Our target is a C-type lysozyme inhibitor domain-containing protein from Rhodanobacteraceae.

Its sequence: MKPPRTLLIIPALLLAGCQTPAPGVTAKTFSYRCDDGRSVQASYPDADTAVLTLAGHAHRLHIARSADGARYVGDTWQWWTKGMHDASLAPLKPGETYASAPGVACHAP

The starting antibody Fv, numbered sequentially along each chain: VH: QVQLVQSGAEVKKPGASVKVSCKASGYTFTDSSINWVRQATGQGLEWMGWMDPEDGETGYAQKFQGRVTMTRNTSISTAYMELSSLRSEDTAVYYCARARYTPPALDDDIQAVWGQGTTVTVSS VL: QSVLTQPPSVSAAPGQKVTISCSGSSSNIGSHFVYWYQQLPGTAPKLLIYSNSKRESGIPDRFSGSKSGTSATLGITGLQTGDEADYYCGTEDTSGTVQLVFGGGTKLTVL

Every structure and outcome here is computed, not measured.

We begin with VL E92S and VL V98L: should they be adopted, the target is expected to be held far more weakly. In the starting design, our reference, VL E92 rests on target W80 and forms a salt bridge with target K82, while VL V98 touches target Y98. The variant cannot be placed reliably on the target. Losing the acid may be responsible, but the two changes are not separated, and we keep neither.

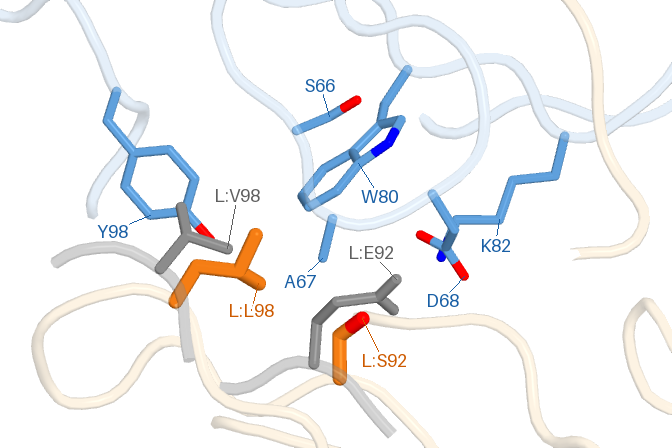
VL E92S and VL V98L, with old side chains gray and new ones orange, among blue target residues including W80, K82 and Y98. These views use one predicted model apiece and draw its polar contacts as dashes; a bond that most other predictions lack is treated as absent in the text.

With VL G96E, the predicted association improves. The glycine has no steady contact, whereas the glutamate hydrogen-bonds to target Y98 through its own backbone. VL T94 also settles against that tyrosine, though VL L100 leaves target A67. Since the new bond uses the main chain, the benefit may come from steadying a flexible loop. This becomes the reference.

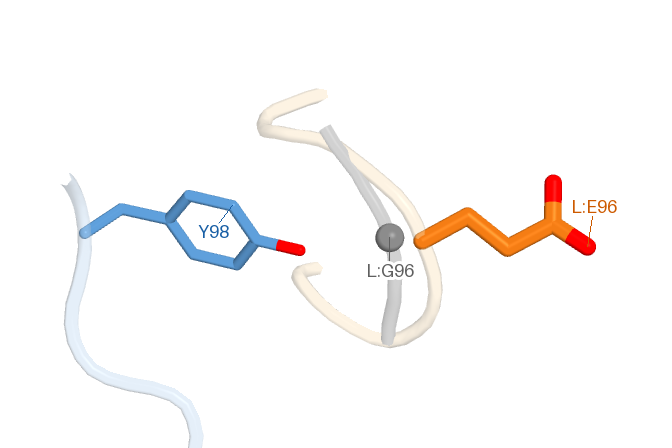
VL G96E beside target Y98.

The VL E92D variant, set against the reference, is modelled as a stronger binder. Aspartate retains both the packing on target W80 and the salt bridge to target K82. Meanwhile VL Y35 gains a hydrogen bond to that lysine, and VH N35 packs against target A67. The same charge on a shorter side chain probably allows a closer fit. We carry it forward.

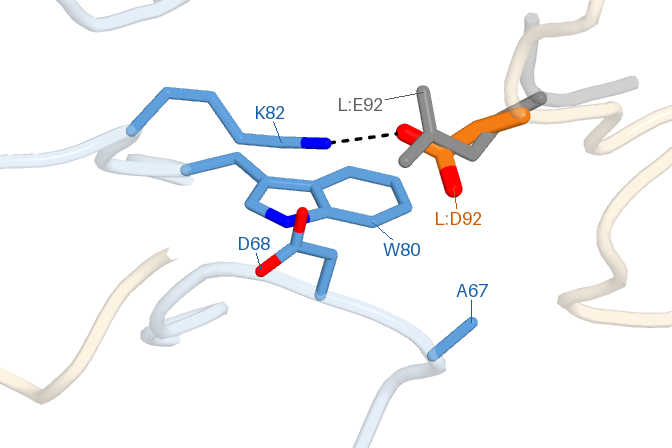
VL E92D with target A67, D68, W80 and K82.

Combining VL D92H with VL V98E seems to diminish predicted affinity sharply. No dependable complex emerges, so we reason from the old contacts. Histidine removes the negative charge facing target K82, and glutamate puts a charge where valine lay against target R71, W80 and Y98. Either could be costly, and the reference stands.

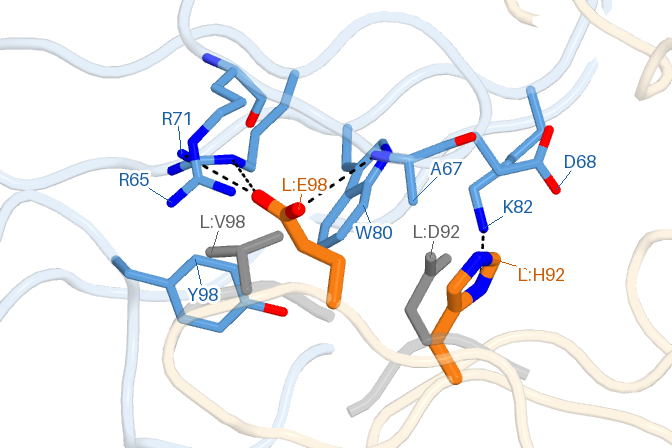
VL D92H and VL V98E near target R71, W80, K82 and Y98.

Should we adopt VH D52E and VL S31I, the target is predicted to be held more weakly. At VH 52, either acid forms a salt bridge with target R65. At VL 31, isoleucine still touches target P102 but cannot make serine's hydrogen bond to the backbone of target G103. That loss is a plausible cause, although the longer acid may contribute. We drop both.

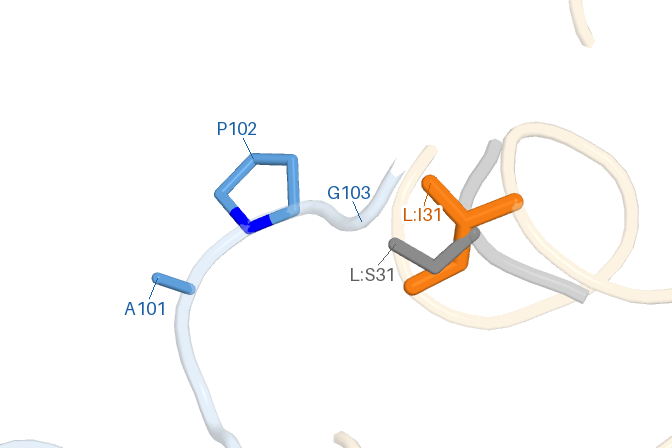
VL S31I alongside target A101, P102 and G103.

With VH Y101R and VL T94S, the modelled association deteriorates greatly, leaving no trustworthy arrangement to inspect. In the reference, VH Y101 lies across target D68, G69, K82 and G83, and VL T94 meets target Y98. Arginine replaces an aromatic ring with a positive charge near a lysine, while serine removes a methyl group. Both might spoil the fit, and neither is kept.

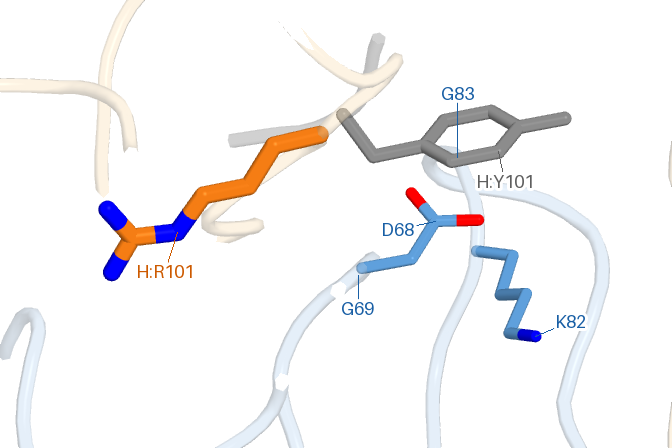
VH Y101R among target D68, G69, K82 and G83.

The variant carrying VH D52S and VH R100K is computed to bind more strongly than the reference. Serine stays against target R65 but gives up the salt bridge. Lysine preserves the backbone hydrogen bond to target D68, and VH Y101 loses touch with target G69. These contacts do not explain the gain, though they suggest that VH 52 need not be acidic. Both changes join the reference.

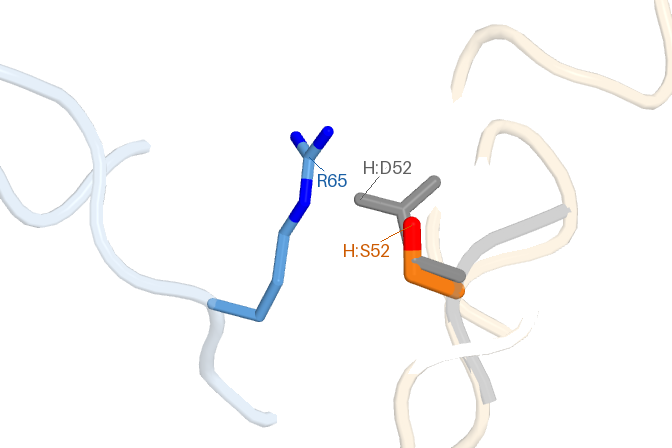
VH D52S next to target R65.

Making VH S52E together with VL K54V seems to leave predicted affinity about intact. Glutamate touches target R65 as serine did, without a salt bridge, and valine abandons the lysine's salt bridge to target D86. Hydrogen bonds from VH S33 and VL Y35 to target S66 and K82, respectively, also disappear. Unless the changes offset each other, the charge pair with target D86 appears dispensable. We stay with the reference.

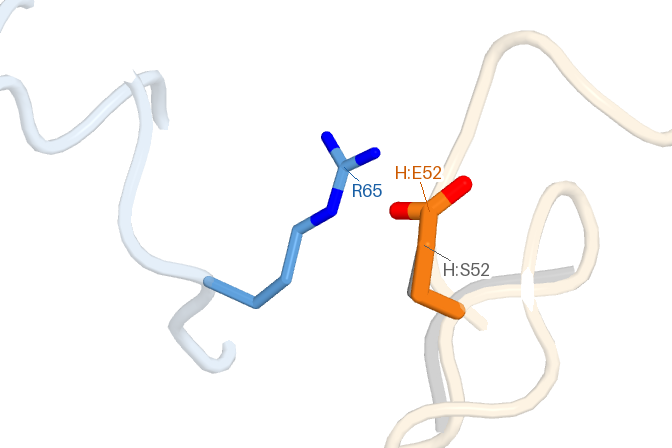
VH S52E with target R65.

Should VL Y35E be adopted, we expect the target to be held about equally tightly. The tyrosine hydrogen-bonds to target D68 and K82, while the glutamate finds no steady partner. Those bonds may add little because both target residues have other partners in the antibody. The tyrosine stays.

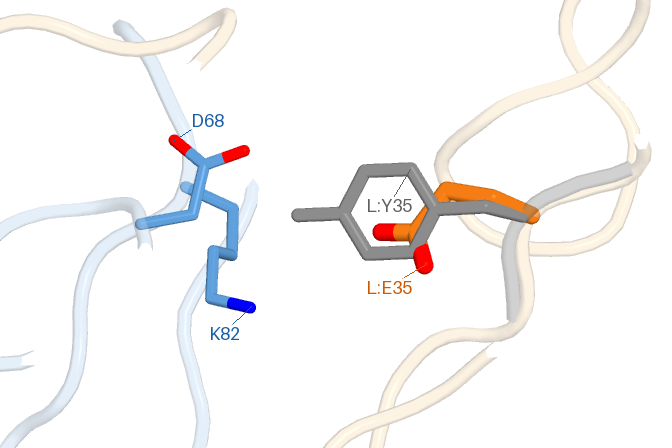
VL Y35E near target D68 and K82.

With VH A99G and VL Q99R, the computed association improves. The alanine packs against target D68, whereas glycine only grazes target A67 and D68. Neither residue at VL 99 makes a steady contact. Elsewhere, VH S33 gains packing on target A67, as do VH E54 and D55 on target R65, while some VL hydrogen bonds lapse. Removing a methyl may let VH settle closer, but the arginine could act indirectly. We take both forward.

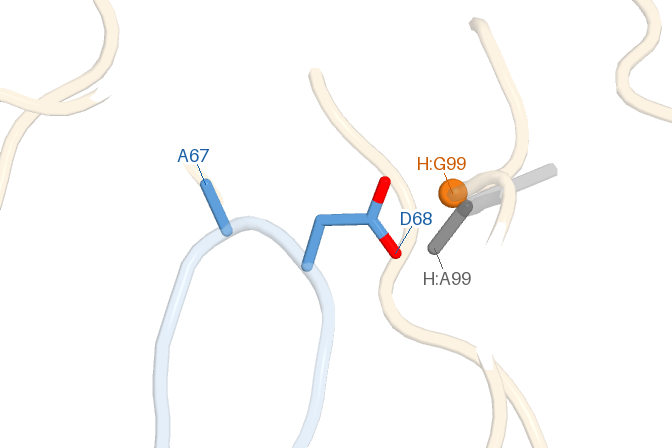
VH A99G beside target A67 and D68.

The VH N35R and VH E54W variant is predicted to be a far weaker binder than the reference. Arginine keeps the hydrogen bond to the backbone of target A67 and even adds a salt bridge to target D68. But tryptophan meets target I63 instead of R65, VH S52 also leaves target R65, and VH S33 shifts its hydrogen bond from target S66 to A67. The added bulk seems to displace VH along this loop, so we discard the pair.

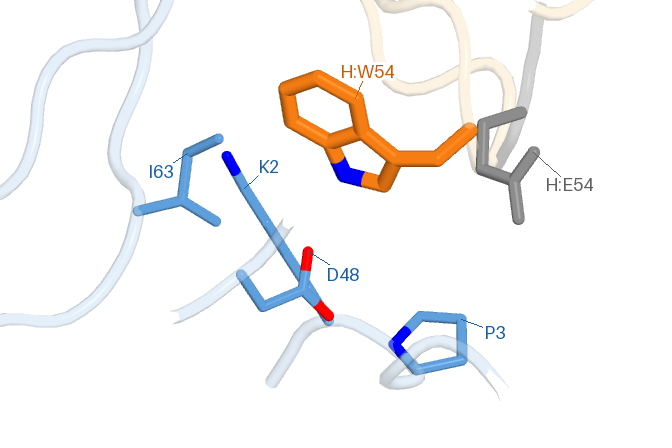
VH E54W with target K2, P3, D48 and I63, the old binder laid onto the new pose.

Pairing VH D107N with VL S31R seems to diminish modelled affinity. Asparagine touches target M84 just as aspartate does, although VH P104 loses its contact there. VL S31 makes a backbone hydrogen bond to target S88 and touches target G103; arginine instead reaches the backbone of target S100 and lies on target P102. A small residue may suit VL 31, but again that change is not isolated. The reference is unchanged.

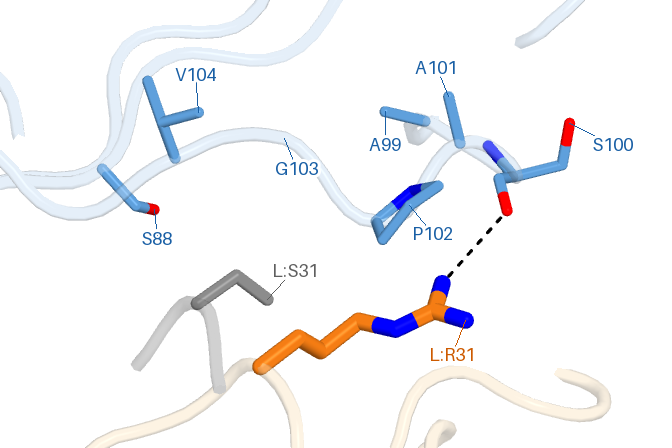
VL S31R with target S88 and the stretch from A99 to V104.

Should VH S33G and VL S27T be adopted, the predicted hold on the target loosens. Glycine loses serine's hydrogen bond to the backbone of target S66 and its packing on target A67, and VH E54 and D55 lose their packing on target R65. VL 27 only brushes the target either way, so the VH change is the likelier cause. We keep both serines.

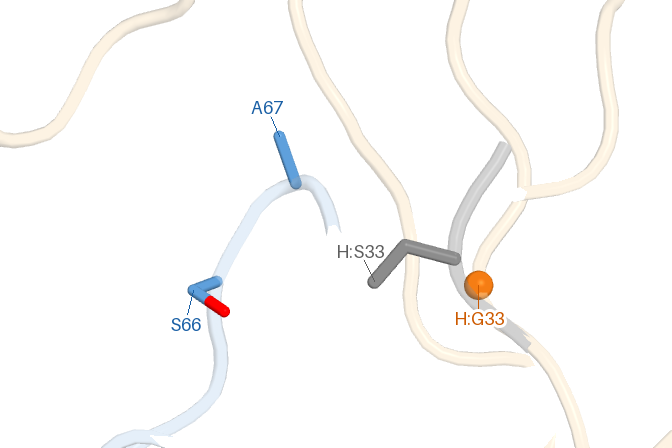
VH S33G at target S66 and A67.

With VL L100M, the computed association stays about the same. Methionine packs against target A67, which leucine scarcely reaches. However, VL S26 leaves target P102, and VL T94 loses its hydrogen bond to the backbone of target A99. Gain and loss may cancel, and we retain leucine.

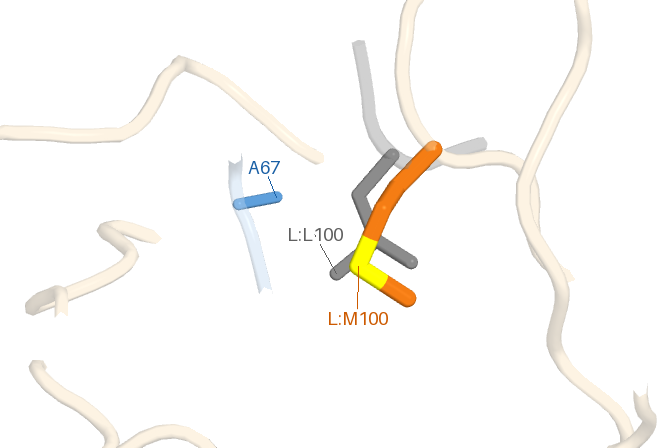
VL L100M beside target A67.

The VH E57S variant, set against the reference, is modelled as a weaker binder. Glutamate lies against target R65, while serine hardly meets it. Reach, and perhaps negative charge near the arginine, appear useful even without a salt bridge. We keep the glutamate.

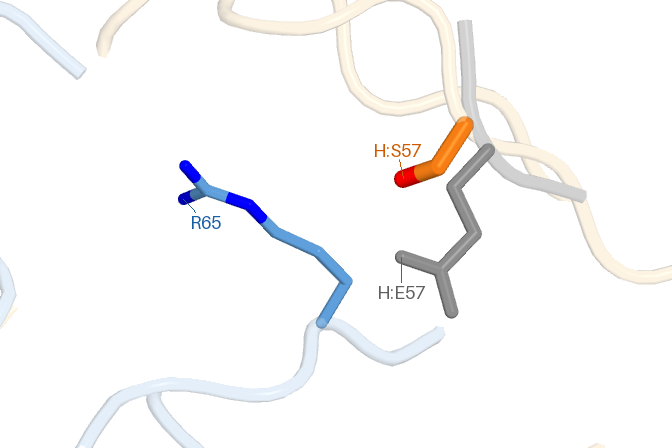
VH E57S near target R65.

The best design overall therefore carries VH D52S, A99G and R100K with VL E92D, G96E and Q99R. It is predicted to bind far better than the start, with a confidently modelled interface.

Its sequence: VH: QVQLVQSGAEVKKPGASVKVSCKASGYTFTDSSINWVRQATGQGLEWMGWMSPEDGETGYAQKFQGRVTMTRNTSISTAYMELSSLRSEDTAVYYCARGKYTPPALDDDIQAVWGQGTTVTVSS VL: QSVLTQPPSVSAAPGQKVTISCSGSSSNIGSHFVYWYQQLPGTAPKLLIYSNSKRESGIPDRFSGSKSGTSATLGITGLQTGDEADYYCGTDDTSETVRLVFGGGTKLTVL

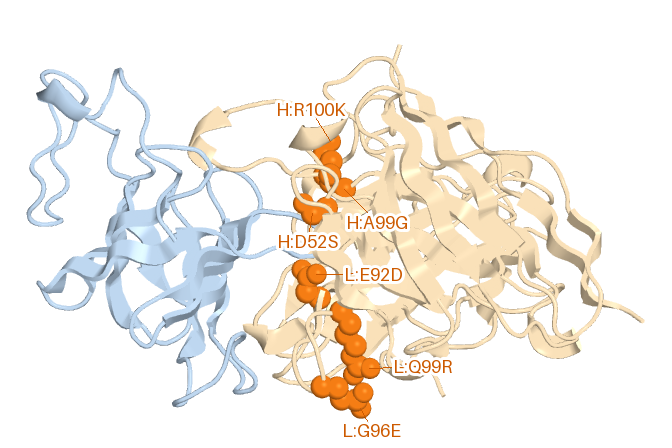
The final complex, with the target pale blue, the binder pale orange and side chains that differ from the start as orange spheres.

So what does this target want? Along its loop from R65 to G69, the predictions favor compact hydrogen-bonding residues at VH 33 and 35, and acids around target R65, most clearly VH E57. The best model also keeps aromatic VH W50 and Y101 against that loop, with small residues at VH 52 and 99. VH P103 through L106 supply further packing, though they remain untested.

Around target W80, K82 and Y98, the predictions favor a short acid at VL 92 and glutamate over glycine at VL 96, each supported by a single change. Paired changes suggest, less firmly, keeping valine at VL 98 and serine at VL 31. They also argue against removing the acid at VL 92, putting a positive charge at VH 101, or adding bulk at VH 35 and 54, even when that bulk brings a new salt bridge.